Engineer: A lone histidine sits among the alanines, valines and lysines of a largely helical site on our target, a GYD domain-containing protein from a Patescibacteria bacterium.

The target sequence is: MKGIKDAPAHVEESKKAFAAVGCKMVAHYFVMGEYDAVAIVEAPSDEVLMTHMAGVGARGEIRTTTLRAFPTEEFAEMVKKLP

The starting antibody Fv is: VH: QVQLVQSGAEVKKPGSSVKVSCKASGGSISGDRISWVRQAPGQGLEWMGWIVPIYGTTNYAQKFQGRVIITADESSNTAYMELNSLKSEDTAVYYCAKGDDDDDDDDDYDRYYAFDIWGQGTMVTVSS VL: DIVLTQTPLSLPVSLGDQASISCRSSQSLLDSDGNTYLHWYLQKPGQSPKLLIYKVSNRHSGVPDRFSGSGSGTDFTLKISRVEAEDLGVYFCSQVKRAFTYTFGAGTKLELK

Structure prediction before any mutation:
Amino acid sequence: MKGIKDAPAHVEESKKAFAAVGCKMVAHYFVMGEYDAVAIVEAPSDEVLMTHMAGVGARGEIRTTTLRAFPTEEFAEMVKKLP
Amino acid sequence: QVQLVQSGAEVKKPGSSVKVSCKASGGSISGDRISWVRQAPGQGLEWMGWIVPIYGTTNYAQKFQGRVIITADESSNTAYMELNSLKSEDTAVYYCAKGDDDDDDDDDYDRYYAFDIWGQGTMVTVSS
Amino acid sequence: DIVLTQTPLSLPVSLGDQASISCRSSQSLLDSDGNTYLHWYLQKPGQSPKLLIYKVSNRHSGVPDRFSGSGSGTDFTLKISRVEAEDLGVYFCSQVKRAFTYTFGAGTKLELK
């Protein structure tokens, strides 16, 4: 049931599952290269997100690599604190 | 269109446990969030906890932490609520409930965090 | 826990009256996504609760336009412009911060004088 033709439907299921735990998938792209897809997710906390991602990984259906992202505005504030 | 059907009424003695089932039809609950809400006779609604069945993620009201166990079985499309160490104060109607998916082109899931779909309720009576 | 206080607890009316029910929270209900997940339910005797209003002011499908919700922050109101017999029952407000726990108000019984 996990063929490439089913991939768009799985995105909608994934959006729903993120919403179920209080997260929001802001963007999703199918990509070419080392990875098959990239998603941008907003979460109320790192703990909420990582609990969800642990559950996703435990099913063994997809592999994920998670990166902590900072919007440009936040990063700009961080660098103002440099000496 | 999902419907939730609960197991039948139960009479229990103090100190025992009860496990109420909530079987869904008309759609999978796997990626949903299923809540349990109870109502003592003549009283208001009291939220007990939720589960997201696909990952088994749960969250419990502080009052029930340590006494309630919410589980789900994806293969039978059924959620369960087990309440342990029953007291007479646990006499209530127990509901399962969920929000419906918003399937228009809006990604907000506006009703997802409300309880749009309710089971019929299960009366649990705790008496000696 | 976020406490929701409903007033009044009992609201006697005549059919055709305007009715107003208040729900006040112990802290702001603004979620981190900018939404407020404050909902209203009606429960008639012997029935499961029924969703009326979600996210403060949005009427659920099939809910008559005589029902309206309003408010922000900590203070919320449900109004019924002209009470009909089918509107009698107990009204509950509820809240959730998406990833966290739900709470309910104690309920307001709308009943005939």

Analyst: None of these binders has been made or assayed, so structures and outcomes alike are predictions. Numbering is sequential along each chain, and residues without a heavy-chain or light-chain label are the target's.

Engineer: Does mutating heavy-chain aspartate 32 to tyrosine make a better binder?

Analyst: No, a worse one is predicted. The aspartate, in CDR-H1, forms a salt bridge with Lys16, whereas the tyrosine candidate cannot be placed reliably. Lost charge or added bulk could be responsible.

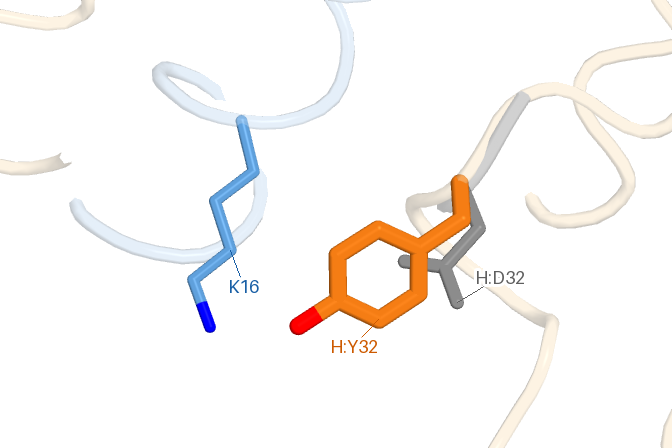
Heavy-chain aspartate 32 to tyrosine beside Lys16, with the old side chain gray, the new one orange and the target blue. These views use one predicted model apiece and draw its polar contacts as dashes; a bond that most other predictions lack is treated as absent in the text.

Engineer: Is heavy-chain threonine 57 to proline an upgrade over the starting design?

Analyst: No, it's a predicted sideways move. Either residue rests against Val21 from CDR-H2, so that contact seems not to need the threonine hydroxyl.

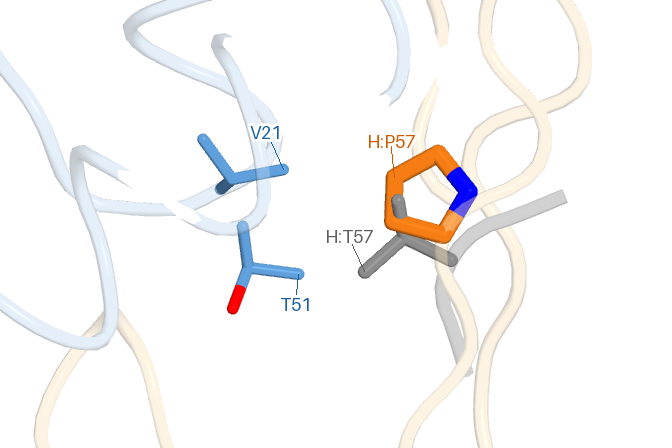
Heavy-chain threonine 57 to proline, with target Val21 and Thr51.

Engineer: What happens to binding with light-chain phenylalanine 100 to glutamate?

Analyst: It is expected to stay level. The CDR-L3 phenylalanine only grazes Pro44, and glutamate finds no lasting partner. Heavy-chain Asp107 loses its salt bridge with Lys15 at no apparent cost.

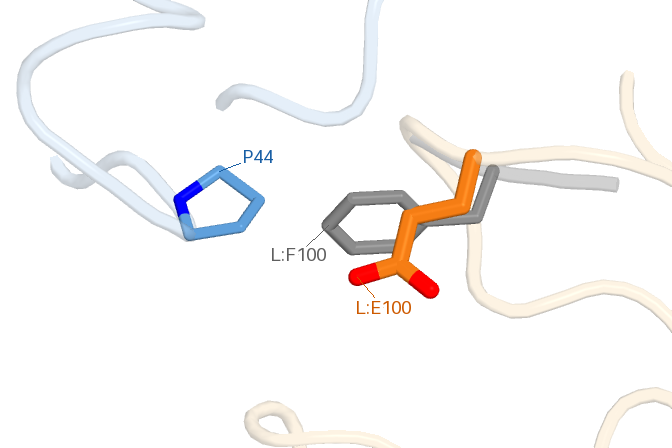
Light-chain phenylalanine 100 to glutamate, with target Pro44.

Engineer: Does heavy-chain aspartate 107 to valine damage binding?

Analyst: It doesn't; predicted binding is stable. This CDR-H3 position gives up its salt bridge with Lys15, and heavy-chain Asp32 loses its own with Lys16. Neither pairing looks essential, perhaps because water competes for the charges. We keep the starting design.

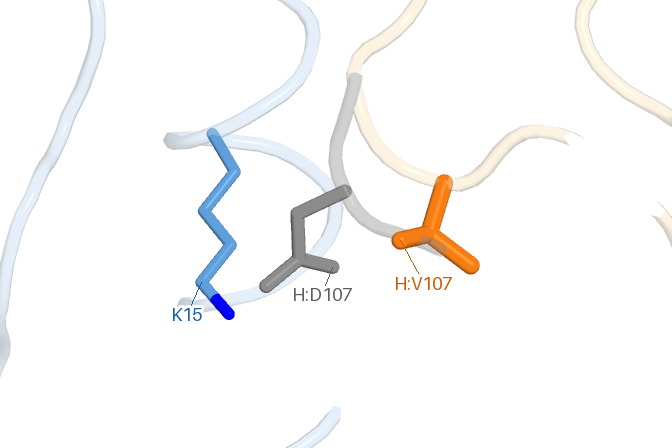
Heavy-chain aspartate 107 to valine, with target Lys15.

Engineer: So if I mutate heavy-chain glycine 99 to alanine, does binding go down?

Analyst: No, it's predicted to go up, making this the best design so far. Neither residue steadily touches the target. Elsewhere in CDR-H3, heavy-chain Tyr109 gains a hydrogen bond to Glu12 and leaves Ala19, while heavy-chain Asp107 and Tyr112 release Lys15 and Lys16, respectively. Alanine may restrict the loop's shape, but the contacts don't settle the cause.

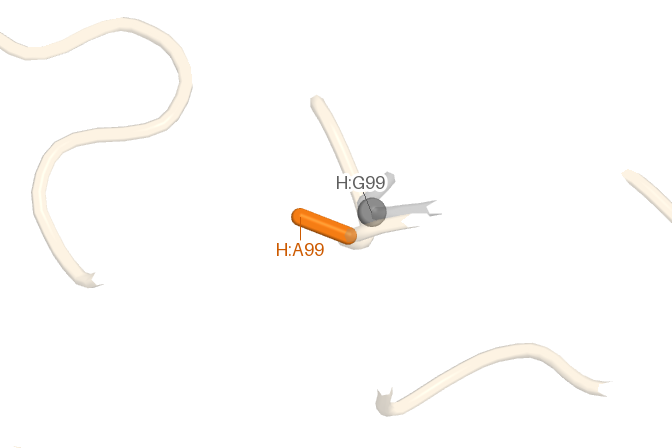
Heavy-chain glycine 99 to alanine, with no target residue near enough to draw.

Engineer: How does heavy-chain tyrosine 55 to serine affect the bound state?

Analyst: The modelled bound state is stabilised, and the mutation carries forward. The CDR-H2 tyrosine spreads across Ala17, His52, Gly55, Val56 and Arg59. Serine touches only His52 and Gly55, but hydrogen bonds to the histidine. Heavy-chain Ile54 gains packing against Arg59, while heavy-chain Trp50 leaves Val21. A small polar group apparently suits this helix better than a broad ring.

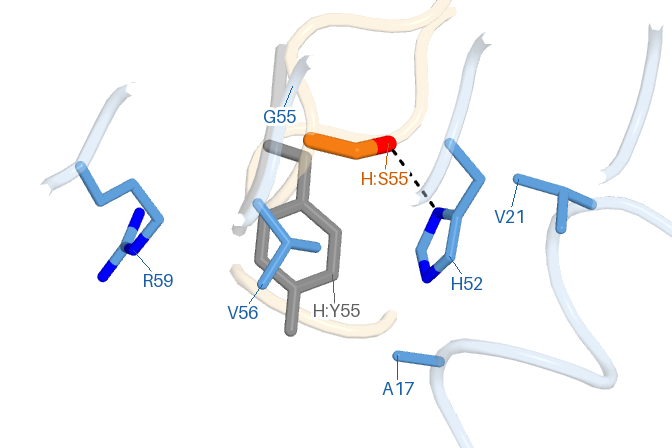
Heavy-chain tyrosine 55 to serine, with target His52, Gly55, Val56 and Arg59.

Engineer: Does heavy-chain serine 55 to valine make a better binder?

Analyst: No, a worse one, by prediction. Valine adds contact with Val56, but its side chain cannot hydrogen bond to His52, and heavy-chain Thr57 comes off Val21. Extra nonpolar contact seems a poor trade for the hydroxyl.

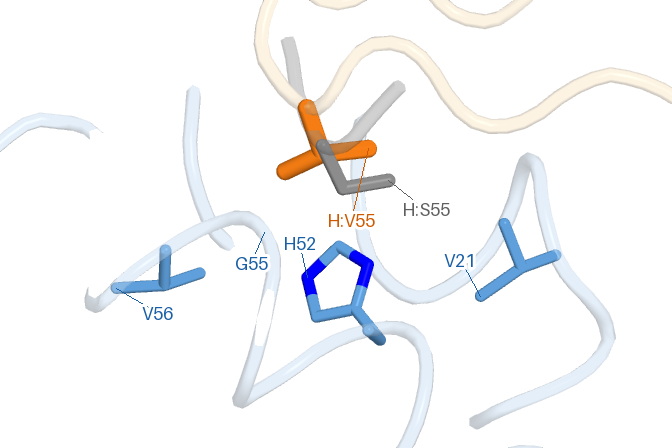
Heavy-chain serine 55 to valine, with target Val21, His52, Gly55 and Val56.

Engineer: Is heavy-chain aspartate 101 to leucine an upgrade over the best design so far?

Analyst: No, it computes as a sideways move and isn't kept. Leucine still lies against Lys16 without the aspartate's salt bridge, and heavy-chain Tyr109 loses its bond to Glu12. Charge looks optional at this CDR-H3 position.

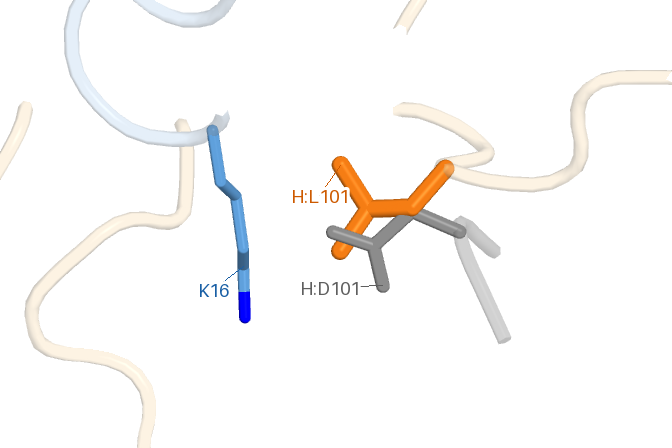
Heavy-chain aspartate 101 to leucine, with target Lys16.

Engineer: What happens when the binder carries heavy-chain tyrosine 113 to phenylalanine?

Analyst: Predicted binding deteriorates. The CDR-H3 tyrosine hydrogen bonds to the Ala19 backbone and packs against Ala19 and Gly22; phenylalanine merely brushes Ala19. Backbone hydrogen bonds between heavy-chain Ile54 and Arg59 and between light-chain Arg98 and Gly22 also go, as does light-chain Ala99's contact with Val48. One hydroxyl may help seat both chains.

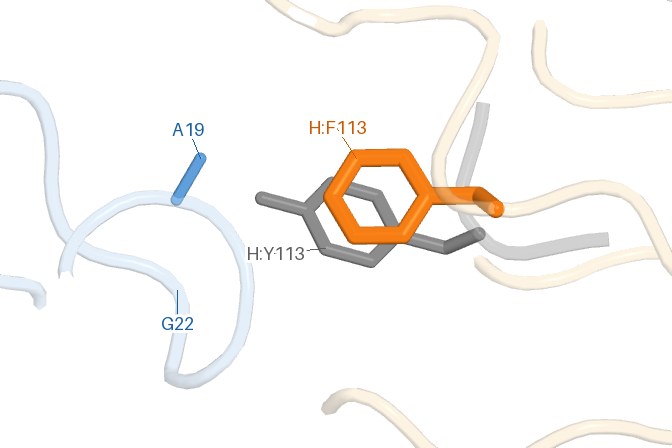
Heavy-chain tyrosine 113 to phenylalanine, with target Ala19 and Gly22.

Engineer: Assess whether heavy-chain serine 55 to isoleucine damages binding.

Analyst: It does; predicted binding suffers badly. Isoleucine still meets His52 and Gly55, but without the hydrogen bond. Heavy-chain Val52 and Thr57 both lose Val21, and heavy-chain Tyr113 loses its packing against Ala19, suggesting that the branched side chain unsettles the surrounding fit.

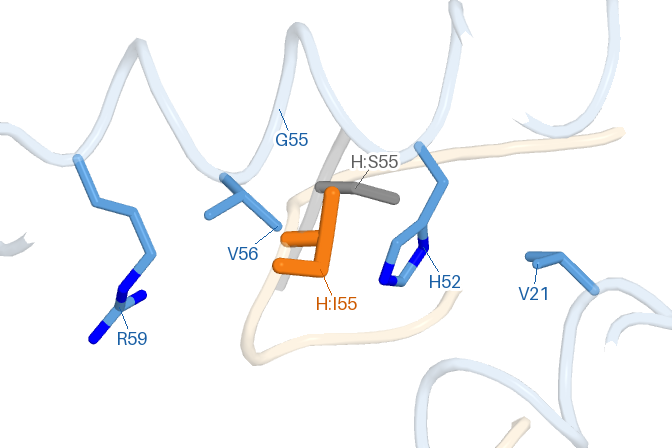
Heavy-chain serine 55 to isoleucine, with target Val21, His52 and Gly55.

Engineer: If I mutate heavy-chain arginine 111 to asparagine, does binding go down?

Analyst: Yes, it's predicted to drop. The long CDR-H3 arginine lies against Ala19, while the shorter asparagine only skims Ala19 and Ala20. Heavy-chain Tyr109 also loses Glu12 and Lys15, and light-chain Ala99 loses Val48, so the cost may be partly indirect.

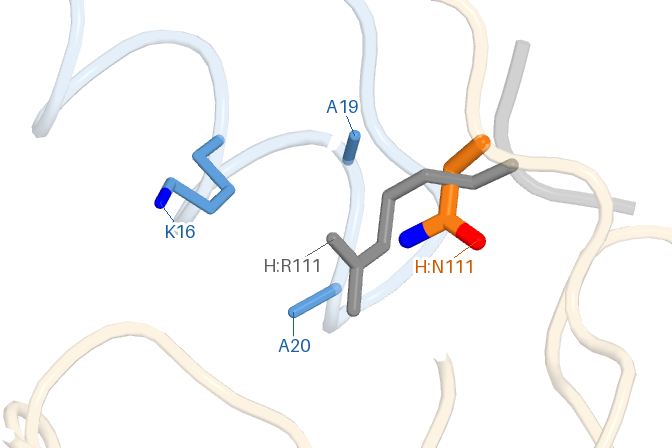
Heavy-chain arginine 111 to asparagine, with target Lys16, Ala19 and Ala20.

Engineer: How would you characterise the impact of heavy-chain arginine 33 to glutamine?

Analyst: The modelled bound state is destabilised. Glutamine preserves this CDR-H1 position's hydrogen bond to the Ala20 backbone but not its packing there, so arginine's length probably matters. Heavy-chain Trp50 regains Val21, but heavy-chain Tyr109 parts from Glu12 and Lys15, and light-chain Ala99 from Val48.

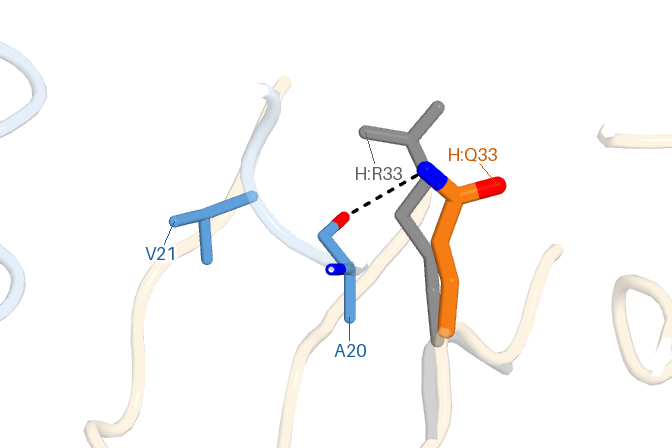
Heavy-chain arginine 33 to glutamine, with target Ala20 and Val21.

Engineer: Does heavy-chain glycine 31 to phenylalanine make a better binder?

Analyst: Yes, it's predicted to, and this candidate becomes the best design so far. The CDR-H1 glycine hardly reaches Lys16, Ala17 and Ala20, whereas phenylalanine settles against Glu13, Lys16 and Ala17. The ring plausibly covers the alanine methyl and the carbon stems of the charged residues. Heavy-chain Tyr109 also trades its Glu12 bond for packing against Lys24.

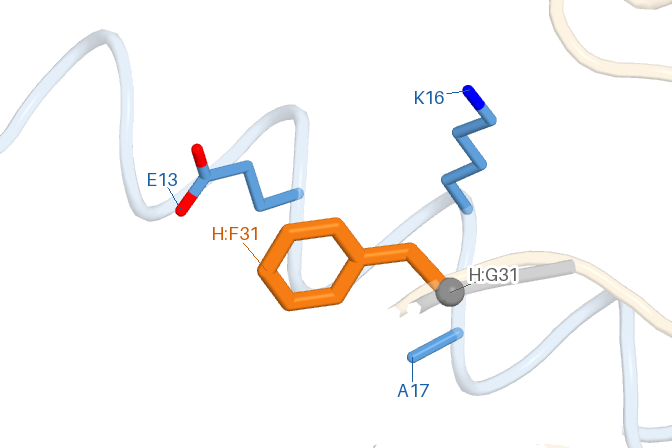
Heavy-chain glycine 31 to phenylalanine, with target Glu13, Lys16 and Ala17.

Engineer: On that background, is heavy-chain serine 55 to isoleucine an upgrade?

Analyst: No, it's a predicted downgrade. Isoleucine adds Val56 but again forfeits the His52 hydrogen bond. Heavy-chain Phe31 loses Ala17, heavy-chain Thr57 loses Val21, and heavy-chain Tyr109 shifts from Lys24 to Lys16. Serine's advantage likely combines small size with a well-placed hydroxyl.

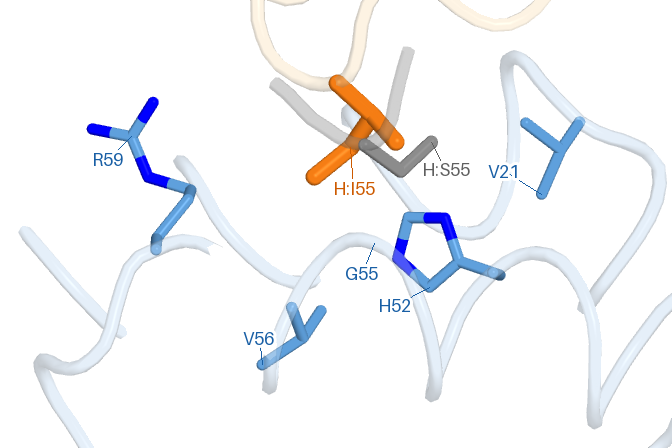
Heavy-chain serine 55 to isoleucine, with target Val21, His52, Gly55 and Val56.

Engineer: What happens to binding with heavy-chain arginine 111 to tyrosine?

Analyst: It is expected to stay level, so arginine remains. Tyrosine maintains the packing against Ala19, which suggests that positive charge is unnecessary here. Heavy-chain Tyr109 swaps Lys24 for Lys16, and light-chain Ala99 leaves Pro44.

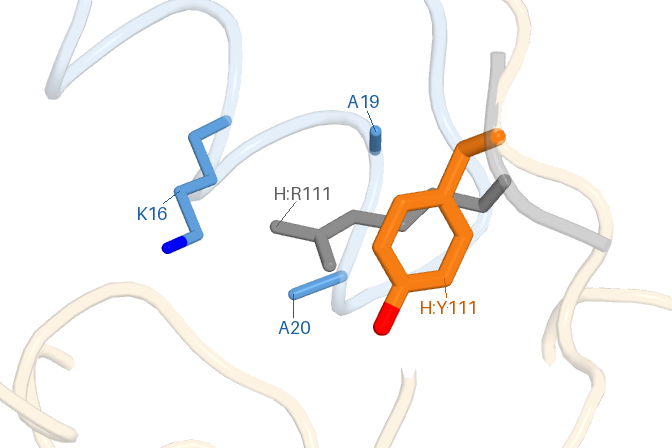
Heavy-chain arginine 111 to tyrosine, with target Lys16, Ala19 and Ala20.

Engineer: Does heavy-chain isoleucine 54 to lysine damage binding?

Analyst: It does; computed binding suffers severely. The CDR-H2 isoleucine packs against Arg59 and hydrogen bonds to it through its own backbone. Lysine would put like charges close together, but with no dependable structure for this candidate, repulsion is only an inference.

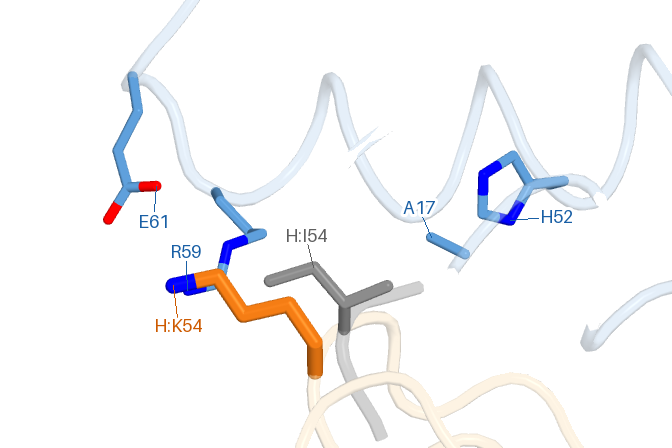
Heavy-chain isoleucine 54 to lysine, overlaid on the earlier design's pose, with target Ala17, His52, Arg59 and Glu61.

Engineer: If I mutate heavy-chain phenylalanine 31 to isoleucine, does binding go down?

Analyst: Yes, predicted binding drops. Isoleucine touches the same Glu13, Lys16 and Ala17, so the local partners don't explain it. Packing is lost between heavy-chain Tyr113 and Ala19, and between light-chain Ala99 and the target's Pro44 and Val48. A flat ring may seat the whole Fv better.

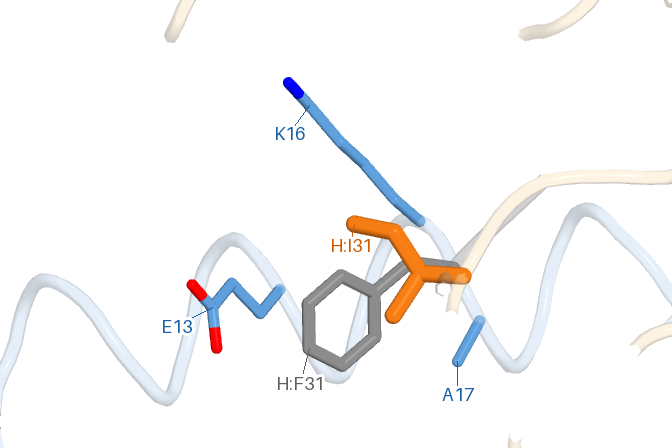
Heavy-chain phenylalanine 31 to isoleucine, with target Glu13, Lys16 and Ala17.

Engineer: With heavy-chain Phe31 in place, how does heavy-chain arginine 111 to asparagine affect the bound state?

Analyst: Its predicted stability is about unaltered, and arginine stays. Packing against Ala19 again dwindles to a light touch on Ala19 and Ala20. This time, however, heavy-chain Asp108 gains a salt bridge with Lys24, and heavy-chain Tyr109 moves from Lys24 to Lys16 and Ala19. Those contacts may compensate, so a mutation's cost can depend on its background.

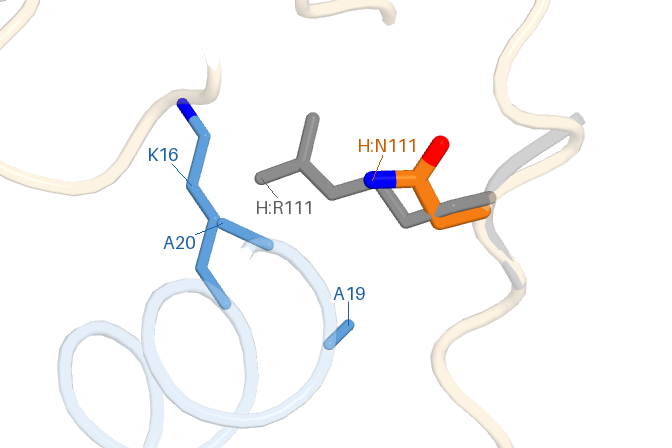
Heavy-chain arginine 111 to asparagine, with target Lys16, Ala19 and Ala20.

Engineer: Which design is best overall?

Analyst: The one with three heavy-chain mutations: glycine 99 to alanine, tyrosine 55 to serine and glycine 31 to phenylalanine. It is predicted to bind far better than the start, with a confidently modelled interface.

Its sequence is: VH: QVQLVQSGAEVKKPGSSVKVSCKASGGSISFDRISWVRQAPGQGLEWMGWIVPISGTTNYAQKFQGRVIITADESSNTAYMELNSLKSEDTAVYYCAKADDDDDDDDDYDRYYAFDIWGQGTMVTVSS VL: DIVLTQTPLSLPVSLGDQASISCRSSQSLLDSDGNTYLHWYLQKPGQSPKLLIYKVSNRHSGVPDRFSGSGSGTDFTLKISRVEAEDLGVYFCSQVKRAFTYTFGAGTKLELK

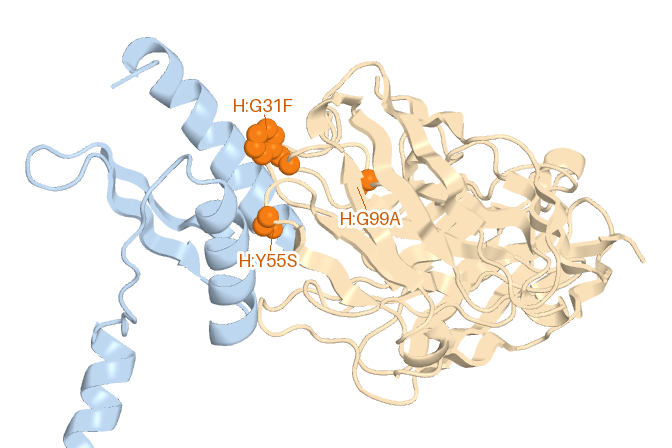
The whole final complex, with the target pale blue, the binder pale orange and side chains that differ from the start as orange spheres.

Engineer: So what does this target want from a binder?

Analyst: The predictions favor a close fit to its helices, held by specific hydrogen bonds. On the heavy chain, that means an aromatic ring at 31 over Glu13, Lys16 and Ala17, a long arginine at 33 against Ala20, a nonpolar isoleucine at 54 beside Arg59, a small serine at 55 bonding to His52, and a tyrosine hydroxyl at 113 for the Ala19 backbone. Heavy-chain Ala99 seems to help indirectly. Around these, heavy-chain Val52 and Thr57 cover Val21, light-chain Arg98 bonds to Gly22, and light-chain Ala99 meets Pro44 and Val48.

The salt bridges from heavy-chain Asp101 and Asp107 look dispensable. The heavy-chain changes the predictions most disfavor are lysine at 54 and branched nonpolar residues at 55, especially isoleucine. They also argue against tyrosine at 32, glutamine at 33, and giving up the ring at 31 or the hydroxyl at 113.